Minibinder variants against a DUF1905 domain-containing protein

The binder covers a surface of strands and loops on a DUF1905 domain-containing protein from Sulfolobaceae, where aromatic and aliphatic side chains lie among lysines and arginines. Every structure and outcome here is a computed prediction, not a laboratory measurement.

Target sequence: MALSMPLVIPKRKIYRGHKGSYEFYVIYIPQDFNNLLPIPAFVSIIYNNETIKVGVKKPFKVGRVKYAVILPKELAPIWDKIMQENKEVILVLEPVST

Starting binder, 89 residues: NENELDFDDLSDEESKAAVAAAETGDVTKLAKAAAEDMEKAPKLLEFFMFERNQRFDAEELEKALEEIVSLAPELKDSIDKAQDFFDNQ

Predicted starting complex, target first:
């Protein structure tokens, strides 16, 4: 019986990458969740009791075991604010229904 | 510490080689560029791995890393460092 429950991952930090003017935002997923990861997923970020809906994303493997999700650059002001405040967020991943 | 993935110390030639390898799957120029500056090799490989993984499946990345080691065996430790970097996030 397949589970369709949301995966709720607390205490995540948002990372910003850059090379010159090229910028991207990423959030990493603890490897303990690898067997539960929905791919693709509806992604949400909870910050200060507000839910930011990111949309459908494909978690991808960046290391031997580490997965990550790209966050939309269109929301960079939000990500920059969270990062400036040095705040942790809750990452929510939900299966995309068939 | 700071939550930054800073690739600004890579030269244009280095970063271009990584992007081309990520787009085409041909890692020959990337392996050469990494081997020419072993101090920066882990950072260059981090950039490549991140750029490639946005585009391709994990199996294809493993194959590309094996090919890099085949072309430049001295890069094995640099690849390990790059993988360790991501696995410790």
């Amino acid at each position: 019986m397949a589970l369709s429950m949301p995966l709720v991952i607390p205490k995540r930090k948002i990372y910003r990458g850059h090379k010159g003017s090229y910028e991207f935002y990423v959030i990493y997923i603890p490897q303990d969740f690898n067997n539960l990861l929905p791919i693709p997923a509806f992604v949400s970020i909870i910050y200060n009791n507000e839910t930011i809906k990111v949309g459908v994303k494909k978690p991808f493997k960046v290391g031997r075991v580490k997965y990550a999700v790209i966050l939309p650059k269109e929301l960079a002001p939000i990500w920059d604010k969270i990062m400036q405040e040095n705040k942790e967020v809750i990452l929510v991943l939900e299966p995309v229904s068939t | 510490n700071e939550n930054e993935l800073d690739f600004d110390d890579l030269s244009d030639e280095e970063s271009k080689a990584a992007v081309a390898a990520a787009e085409t799957g041909d890692v020959t120029k990337l392996a050469k560029a990494a081997a020419e500056d072993m101090e920066k090799a882990p950072k260059l490989l981090e950039f490549f791995m991140f750029e490639r993984n946005q585009r391709f499946d994990a199996e294809e990345l493993e194959k590309a890393l094996e090919e890099i080691v085949s072309l430049a065996p001295e890069l094995k430790d640099s690849i390990d460092k790059a993988q360790d970097f991501f696995d410790n996030q």

Each variant is built on and compared with the parent sequence, the best design so far. Mutated residues are the binder's, and those they touch are the target's.

Variant 1 puts tyrosine in place of Asn3, glutamate in place of Leu10 and tyrosine in place of Ser15. Loop residue Asn3 touches target Lys13 and Tyr15 and pairs with the Arg16 backbone; the others graze Lys19. Predicted binding is looser than the parent's. Glu10 forms a salt bridge with Lys19, but binder Asp12 loses its own, and neither tyrosine holds a contact. The lost Asn3 contacts probably go uncompensated.

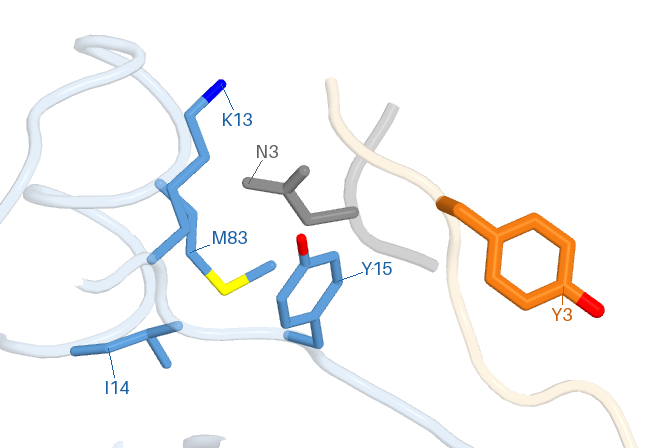
Tyrosine (orange) in place of Asn3 (gray), with target Lys13, Ile14, Tyr15 and Met83 in blue. Each close-up shows one of several predicted models, with close polar atoms joined by dashes; only those that persist from model to model count as bonds in the text.

Variant 2 puts lysine in place of Leu10, beside target Lys19, and tyrosine in place of Asp84, a salt-bridge partner of Arg64. The prediction is much poorer binding. No reliable pose emerges, plausibly because the binder becomes more positive against a basic surface.

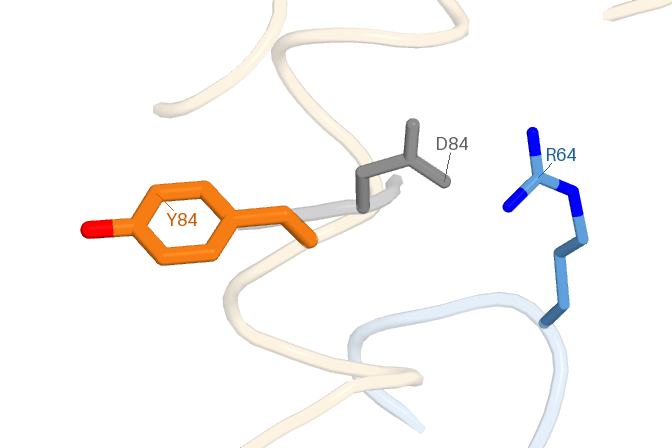
Tyrosine in place of Asp84, overlaid on the earlier pose beside target Arg64.

Variant 3 changes helix 3, with isoleucine in place of Met49 and tyrosine in place of Asn53. Met49 grazes target Val62 and Gly63, while Asn53 touches Phe60 and hydrogen-bonds to the Lys61 backbone. Modelling places it far above the parent, and both mutations carry forward. Ile49 rests on Val62, Tyr53 meets Phe60 and Ile70, and binder Arg52 takes over the bond to Lys61. Better hydrophobic packing may explain the gain, though neither mutation is tested alone.

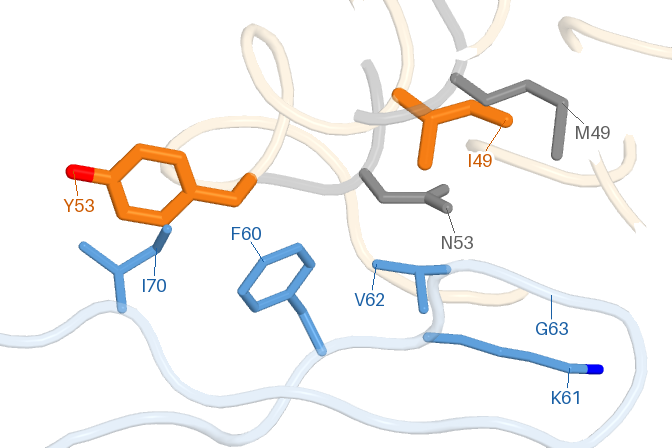
Isoleucine and tyrosine in place of Met49 and Asn53, near target Phe60, Val62 and Ile70.

Variant 4 puts isoleucine in place of both Leu10 and Asp87, each in a loop. Leu10 now holds target Lys19, and Asp87 pairs with Arg64 while hydrogen-bonding to the backbone of Arg64, Val65 and Lys66. With these mutations, the binder is expected to bind far worse. Its placement becomes uncertain. Isoleucine's side chain cannot make aspartate's polar bonds, a likely cause.

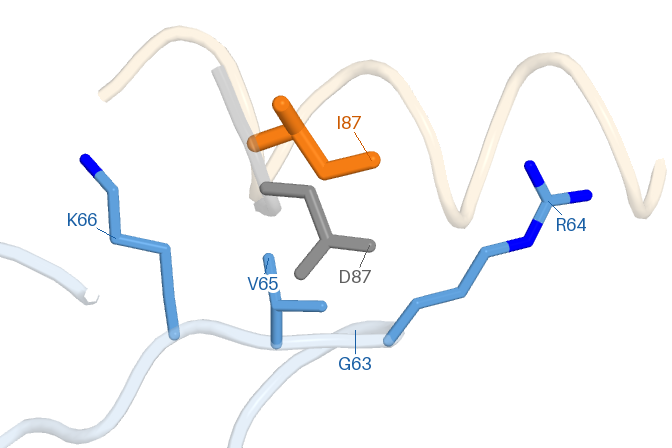
Isoleucine in place of Asp87, beside target Gly63 through Lys66.

Variant 5 changes helix 5, with aspartate in place of Gln83, which hydrogen-bonds to target Arg64, and isoleucine in place of Phe85, which skims Tyr28. The modelled binder is much looser than the parent. Asp83 reaches Gly63 and the Val65 backbone, but binder Phe86 and Asp87 lose packing on Val62 and Arg64, respectively, suggesting a less favorable seating of the helix.

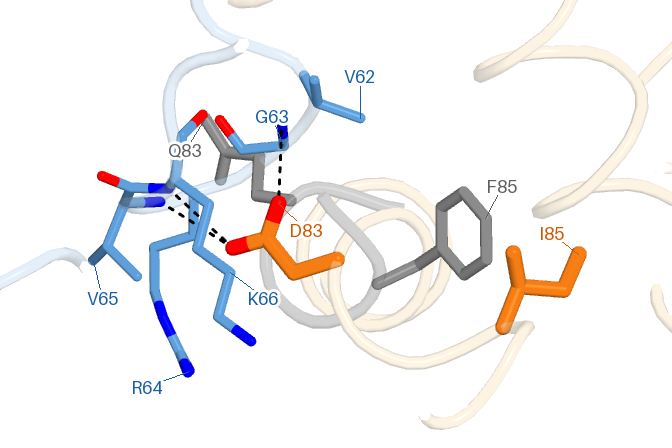
Aspartate and isoleucine in place of Gln83 and Phe85 near target Val62 through Lys66, with the old binder overlaid on the new pose.

Variant 6 has glycine in place of Asn1, alanine in place of Leu5 and valine in place of Leu61. Strand residue Leu5 lies against target Tyr15; Asn1 grazes Met83, and Leu61 grazes Lys61. The computed result is much poorer binding. Ala5 keeps the backbone bonds to Arg16 and His18 but loses Tyr15, and the other two make no lasting contact. Strand pairing may need side-chain packing to support it.

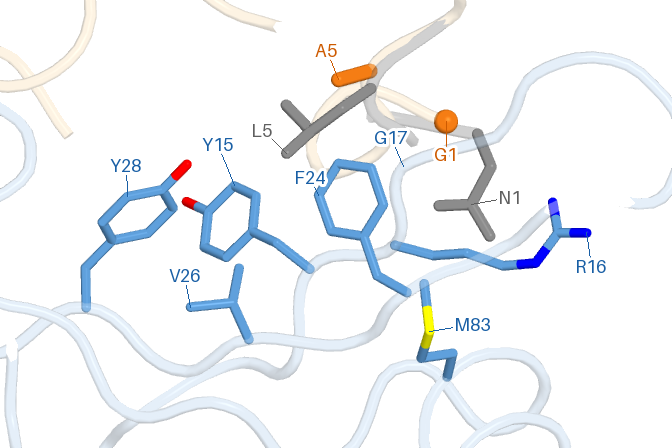
Glycine and alanine in place of Asn1 and Leu5, near target Tyr15, Arg16 and Met83.

Variant 7 puts tyrosine in place of Asn3, which contacts target Ile14, Tyr15 and Arg16, and glutamine in place of Ser11, which brushes Lys19. The prediction ranks it far below the parent. Tyr3 shifts toward His18 and Glu23, Gln11 meets Lys19 and Gly20, and binder Glu4 loses its salt bridge to Arg16. Both Tyr3 variants give up a backbone bond to Arg16, so the ring may disturb strand pairing.

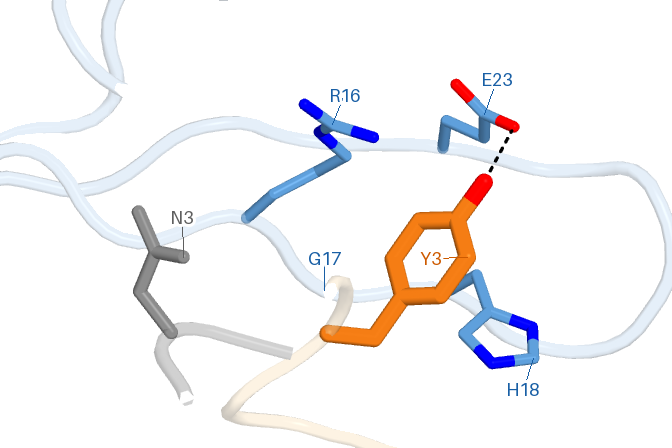
Tyrosine in place of Asn3 near target Arg16, His18 and Glu23, with the old binder overlaid on the new pose.

Variant 8 has asparagine in place of Phe7, aspartate in place of Glu62 and tyrosine in place of Gln89. Loop residue Phe7 sits on target His18 and Phe24, Glu62 pairs with Lys61, and Gln89 touches Tyr28. So mutated, the binder is predicted to bind far worse. No dependable complex forms; losing the Phe7 ring is one possible cause.

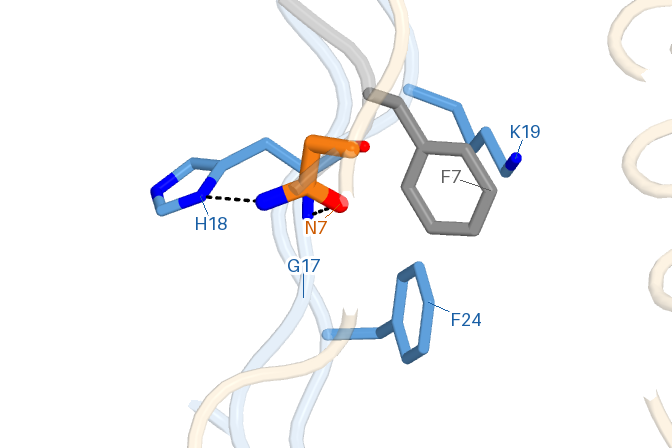
Asparagine in place of Phe7, near target His18, Lys19 and Phe24.

Variant 9 puts lysine in place of that same Phe7 and leucine in place of Asp8, which hydrogen-bonds to the target Gly20 backbone. Expected binding is much looser than the parent's. Again the pose is unresolved. Both replacements for Phe7 remove an aromatic partner of target Phe24, and lysine may also repel Lys19.

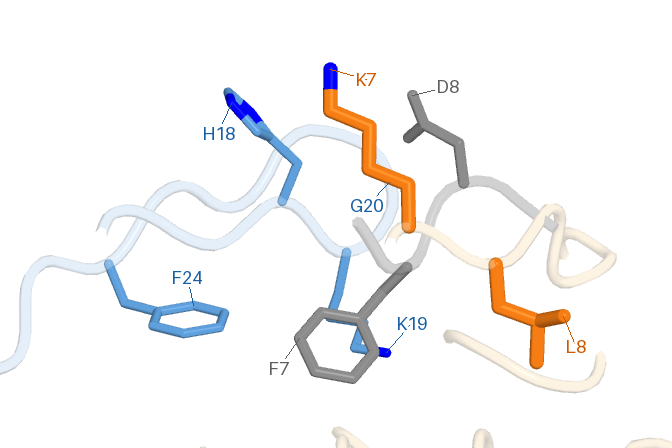
Lysine and leucine in place of Phe7 and Asp8, near target His18, Gly20 and Phe24.

Variant 10 has phenylalanine in place of Leu5, aspartate in place of Phe50 and lysine in place of Arg52. Leu5 touches target Tyr15, Phe50 covers Phe24, Val26 and Phe60, and Arg52 bonds to the Lys61 backbone. The model indicates much poorer binding. Phe5 adds Gly17 and Tyr28, but Asp50 keeps only Phe24 and Lys52 lets go. A charge in this hydrophobic patch is probably costly.

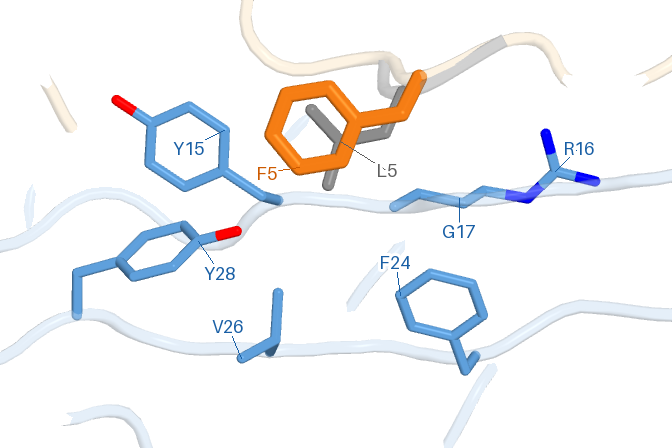
Phenylalanine in place of Leu5, near target Tyr15, Gly17 and Tyr28.

Variant 11 puts methionine in place of Asp8, isoleucine in place of Phe47 and glutamate in place of Arg52. The originals contact target Gly20, Tyr22 and Lys61, respectively. Computation places it far below the parent. With no trustworthy pose, contacts cannot explain the result, though losing hydrogen bonds to the target backbone could contribute.

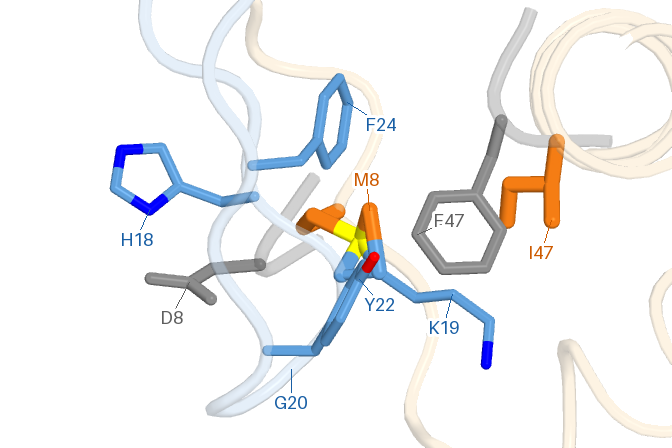
Methionine and isoleucine in place of Asp8 and Phe47, near target Gly20, Tyr22 and Phe24.

Variant 12 has glycine in place of Tyr53, which lies on target Phe60 and Ile70, and leucine in place of Gln83, which hydrogen-bonds to Arg64. With this pair, the binder is predicted to bind better, and both carry forward. Gly53 makes only glancing contact, while Leu83 settles against Gly63 and Arg64, and binder Leu5 gains Phe24. Leucine may suit the nonpolar stem of Arg64, and the Tyr53 ring appears dispensable.

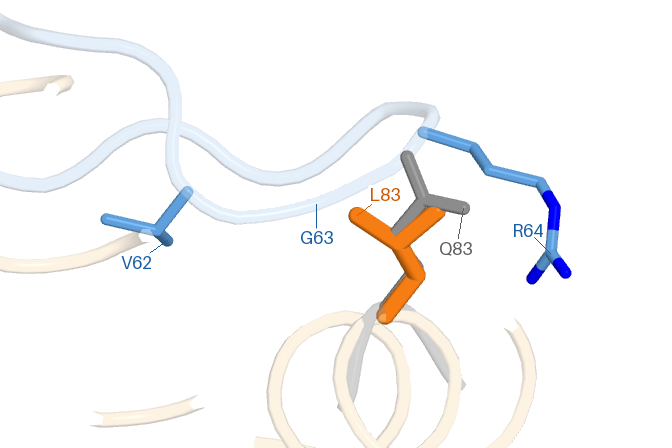
Leucine in place of Gln83, beside target Val62, Gly63 and Arg64.

Variant 13 alters a loop, with histidine in place of Phe56 and serine in place of both Ala58 and Glu60. The Phe56 backbone bonds to target Lys58, Ala58 touches Lys61, and Glu60 has no regular partner. Predicted binding is about on par, and the parent sequence stays. His56 and Ser58 keep those contacts, probably because neither depends much on side-chain identity.

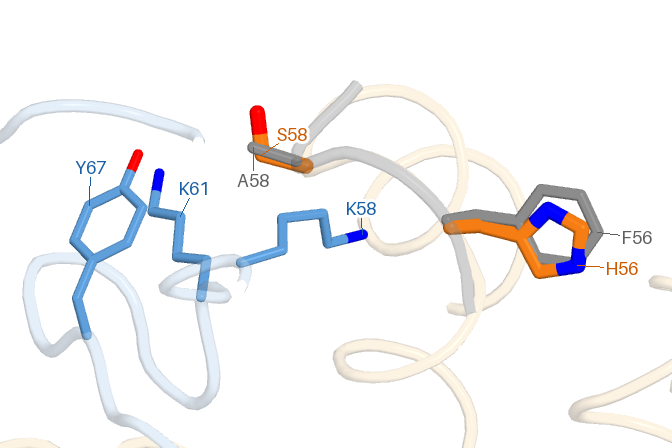
Histidine and serine in place of Phe56 and Ala58, near target Lys58, Lys61 and Tyr67.

Variant 14 puts methionine in place of Val19, leucine in place of Phe50 and tyrosine in place of Asp80. Val19, in helix 1, has no lasting contact; Phe50 covers target Phe24, Val26, Phe60 and Ile70; Asp80 pairs with Arg64. The computed result is improved binding, and all three carry forward. Met19 reaches Tyr22, Leu50 keeps only Phe24, Tyr80 skims Arg64, and binder Phe47 gains Phe24. Packing around Tyr22 and Phe24 may outweigh the losses, but the credit cannot be divided.

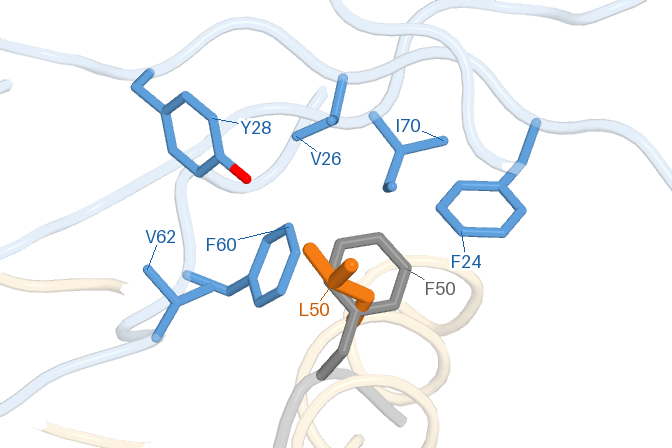
Leucine in place of Phe50, near target Phe24, Val26, Phe60 and Ile70.

Variant 15 has tyrosine in place of Leu50, which touches target Phe24, and glutamine in place of Asp87, which grips Arg64 through Lys66. Modelling ranks it far below the parent. Tyr50 spreads across the hydrophobic patch and Gln87 reaches Gln31, but the salt bridge to Arg64 and the bond to Lys66 vanish. As in variant 4, the missing carboxylate is the likely liability.

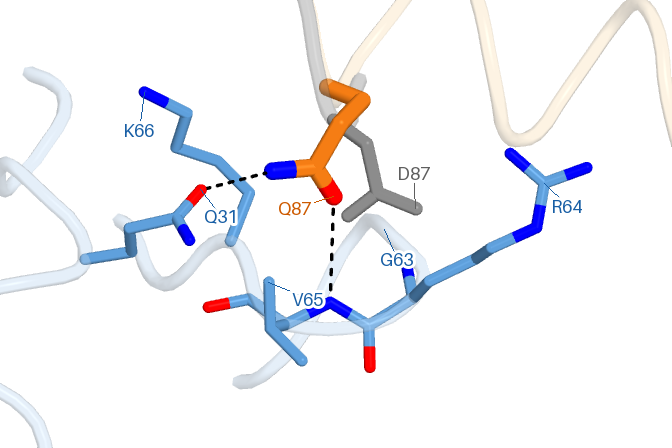
Glutamine in place of Asp87, near target Gln31 and Gly63 through Lys66.

Variant 16 puts leucine in place of Asp8, bonded to target Gly20, and tyrosine in place of Phe56, now lying along Val56, Lys57 and Lys58. With both made, the binder is expected to bind far worse. Leu8 trades Gly20 for His18, Tyr56 keeps only its backbone bond to Lys58, and binder Met19 leaves Tyr22. Since histidine is tolerated at 56 and every variant lacking Asp8 falls, the aspartate is the stronger suspect.

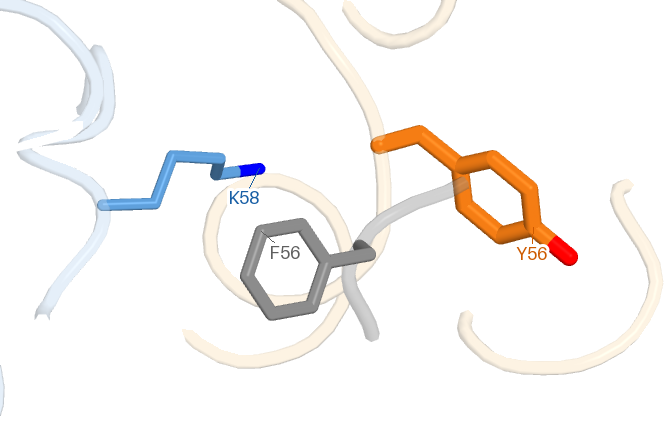
Tyrosine in place of Phe56 beside target Lys58, with the old binder overlaid on the new pose.

The best design is variant 14, predicted to bind far better than the start, with a confidently modelled interface. It carries Met19, Ile49, Leu50, Gly53, Tyr80 and Leu83.

Final binder: NENELDFDDLSDEESKAAMAAAETGDVTKLAKAAAEDMEKAPKLLEFFILERGQRFDAEELEKALEEIVSLAPELKDSIYKALDFFDNQ

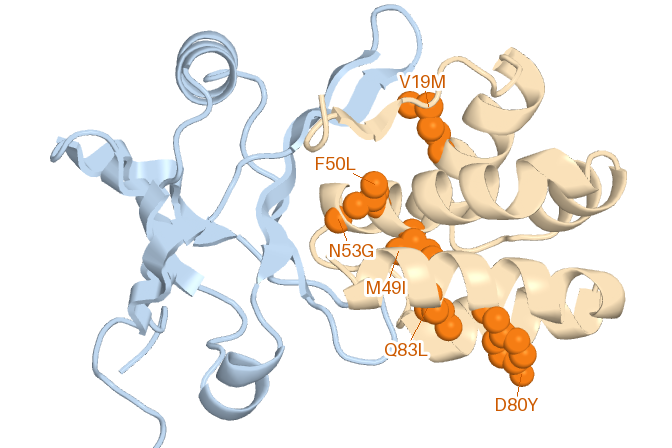
The final complex, target pale blue and binder pale orange, with side chains that differ from the start as orange spheres.

Because mutations always come in groups, preferences at single positions remain inferences. The predictions favor a short binder strand paired with target Arg16 and His18, supported by Asn3, a sizeable hydrophobic residue at 5, an aromatic ring at 7 against Phe24, and Asp8 bonded to Gly20. At the target's Arg64 loop, they favor carboxylates at binder positions 84 and especially 87, with leucine at 83; the charge at 80 is expendable.

Between these anchors, the predictions favor nonpolar side chains at binder positions 19, 47, 49 and 50 against target Tyr22, Phe24 and Val62, and arginine at 52 for the Lys61 backbone. Binder positions 50 and 53 need no ring. The predictions argue against tyrosine at 3, charge at 7 or 50, and giving up the aspartates that hydrogen-bond to the target's backbone.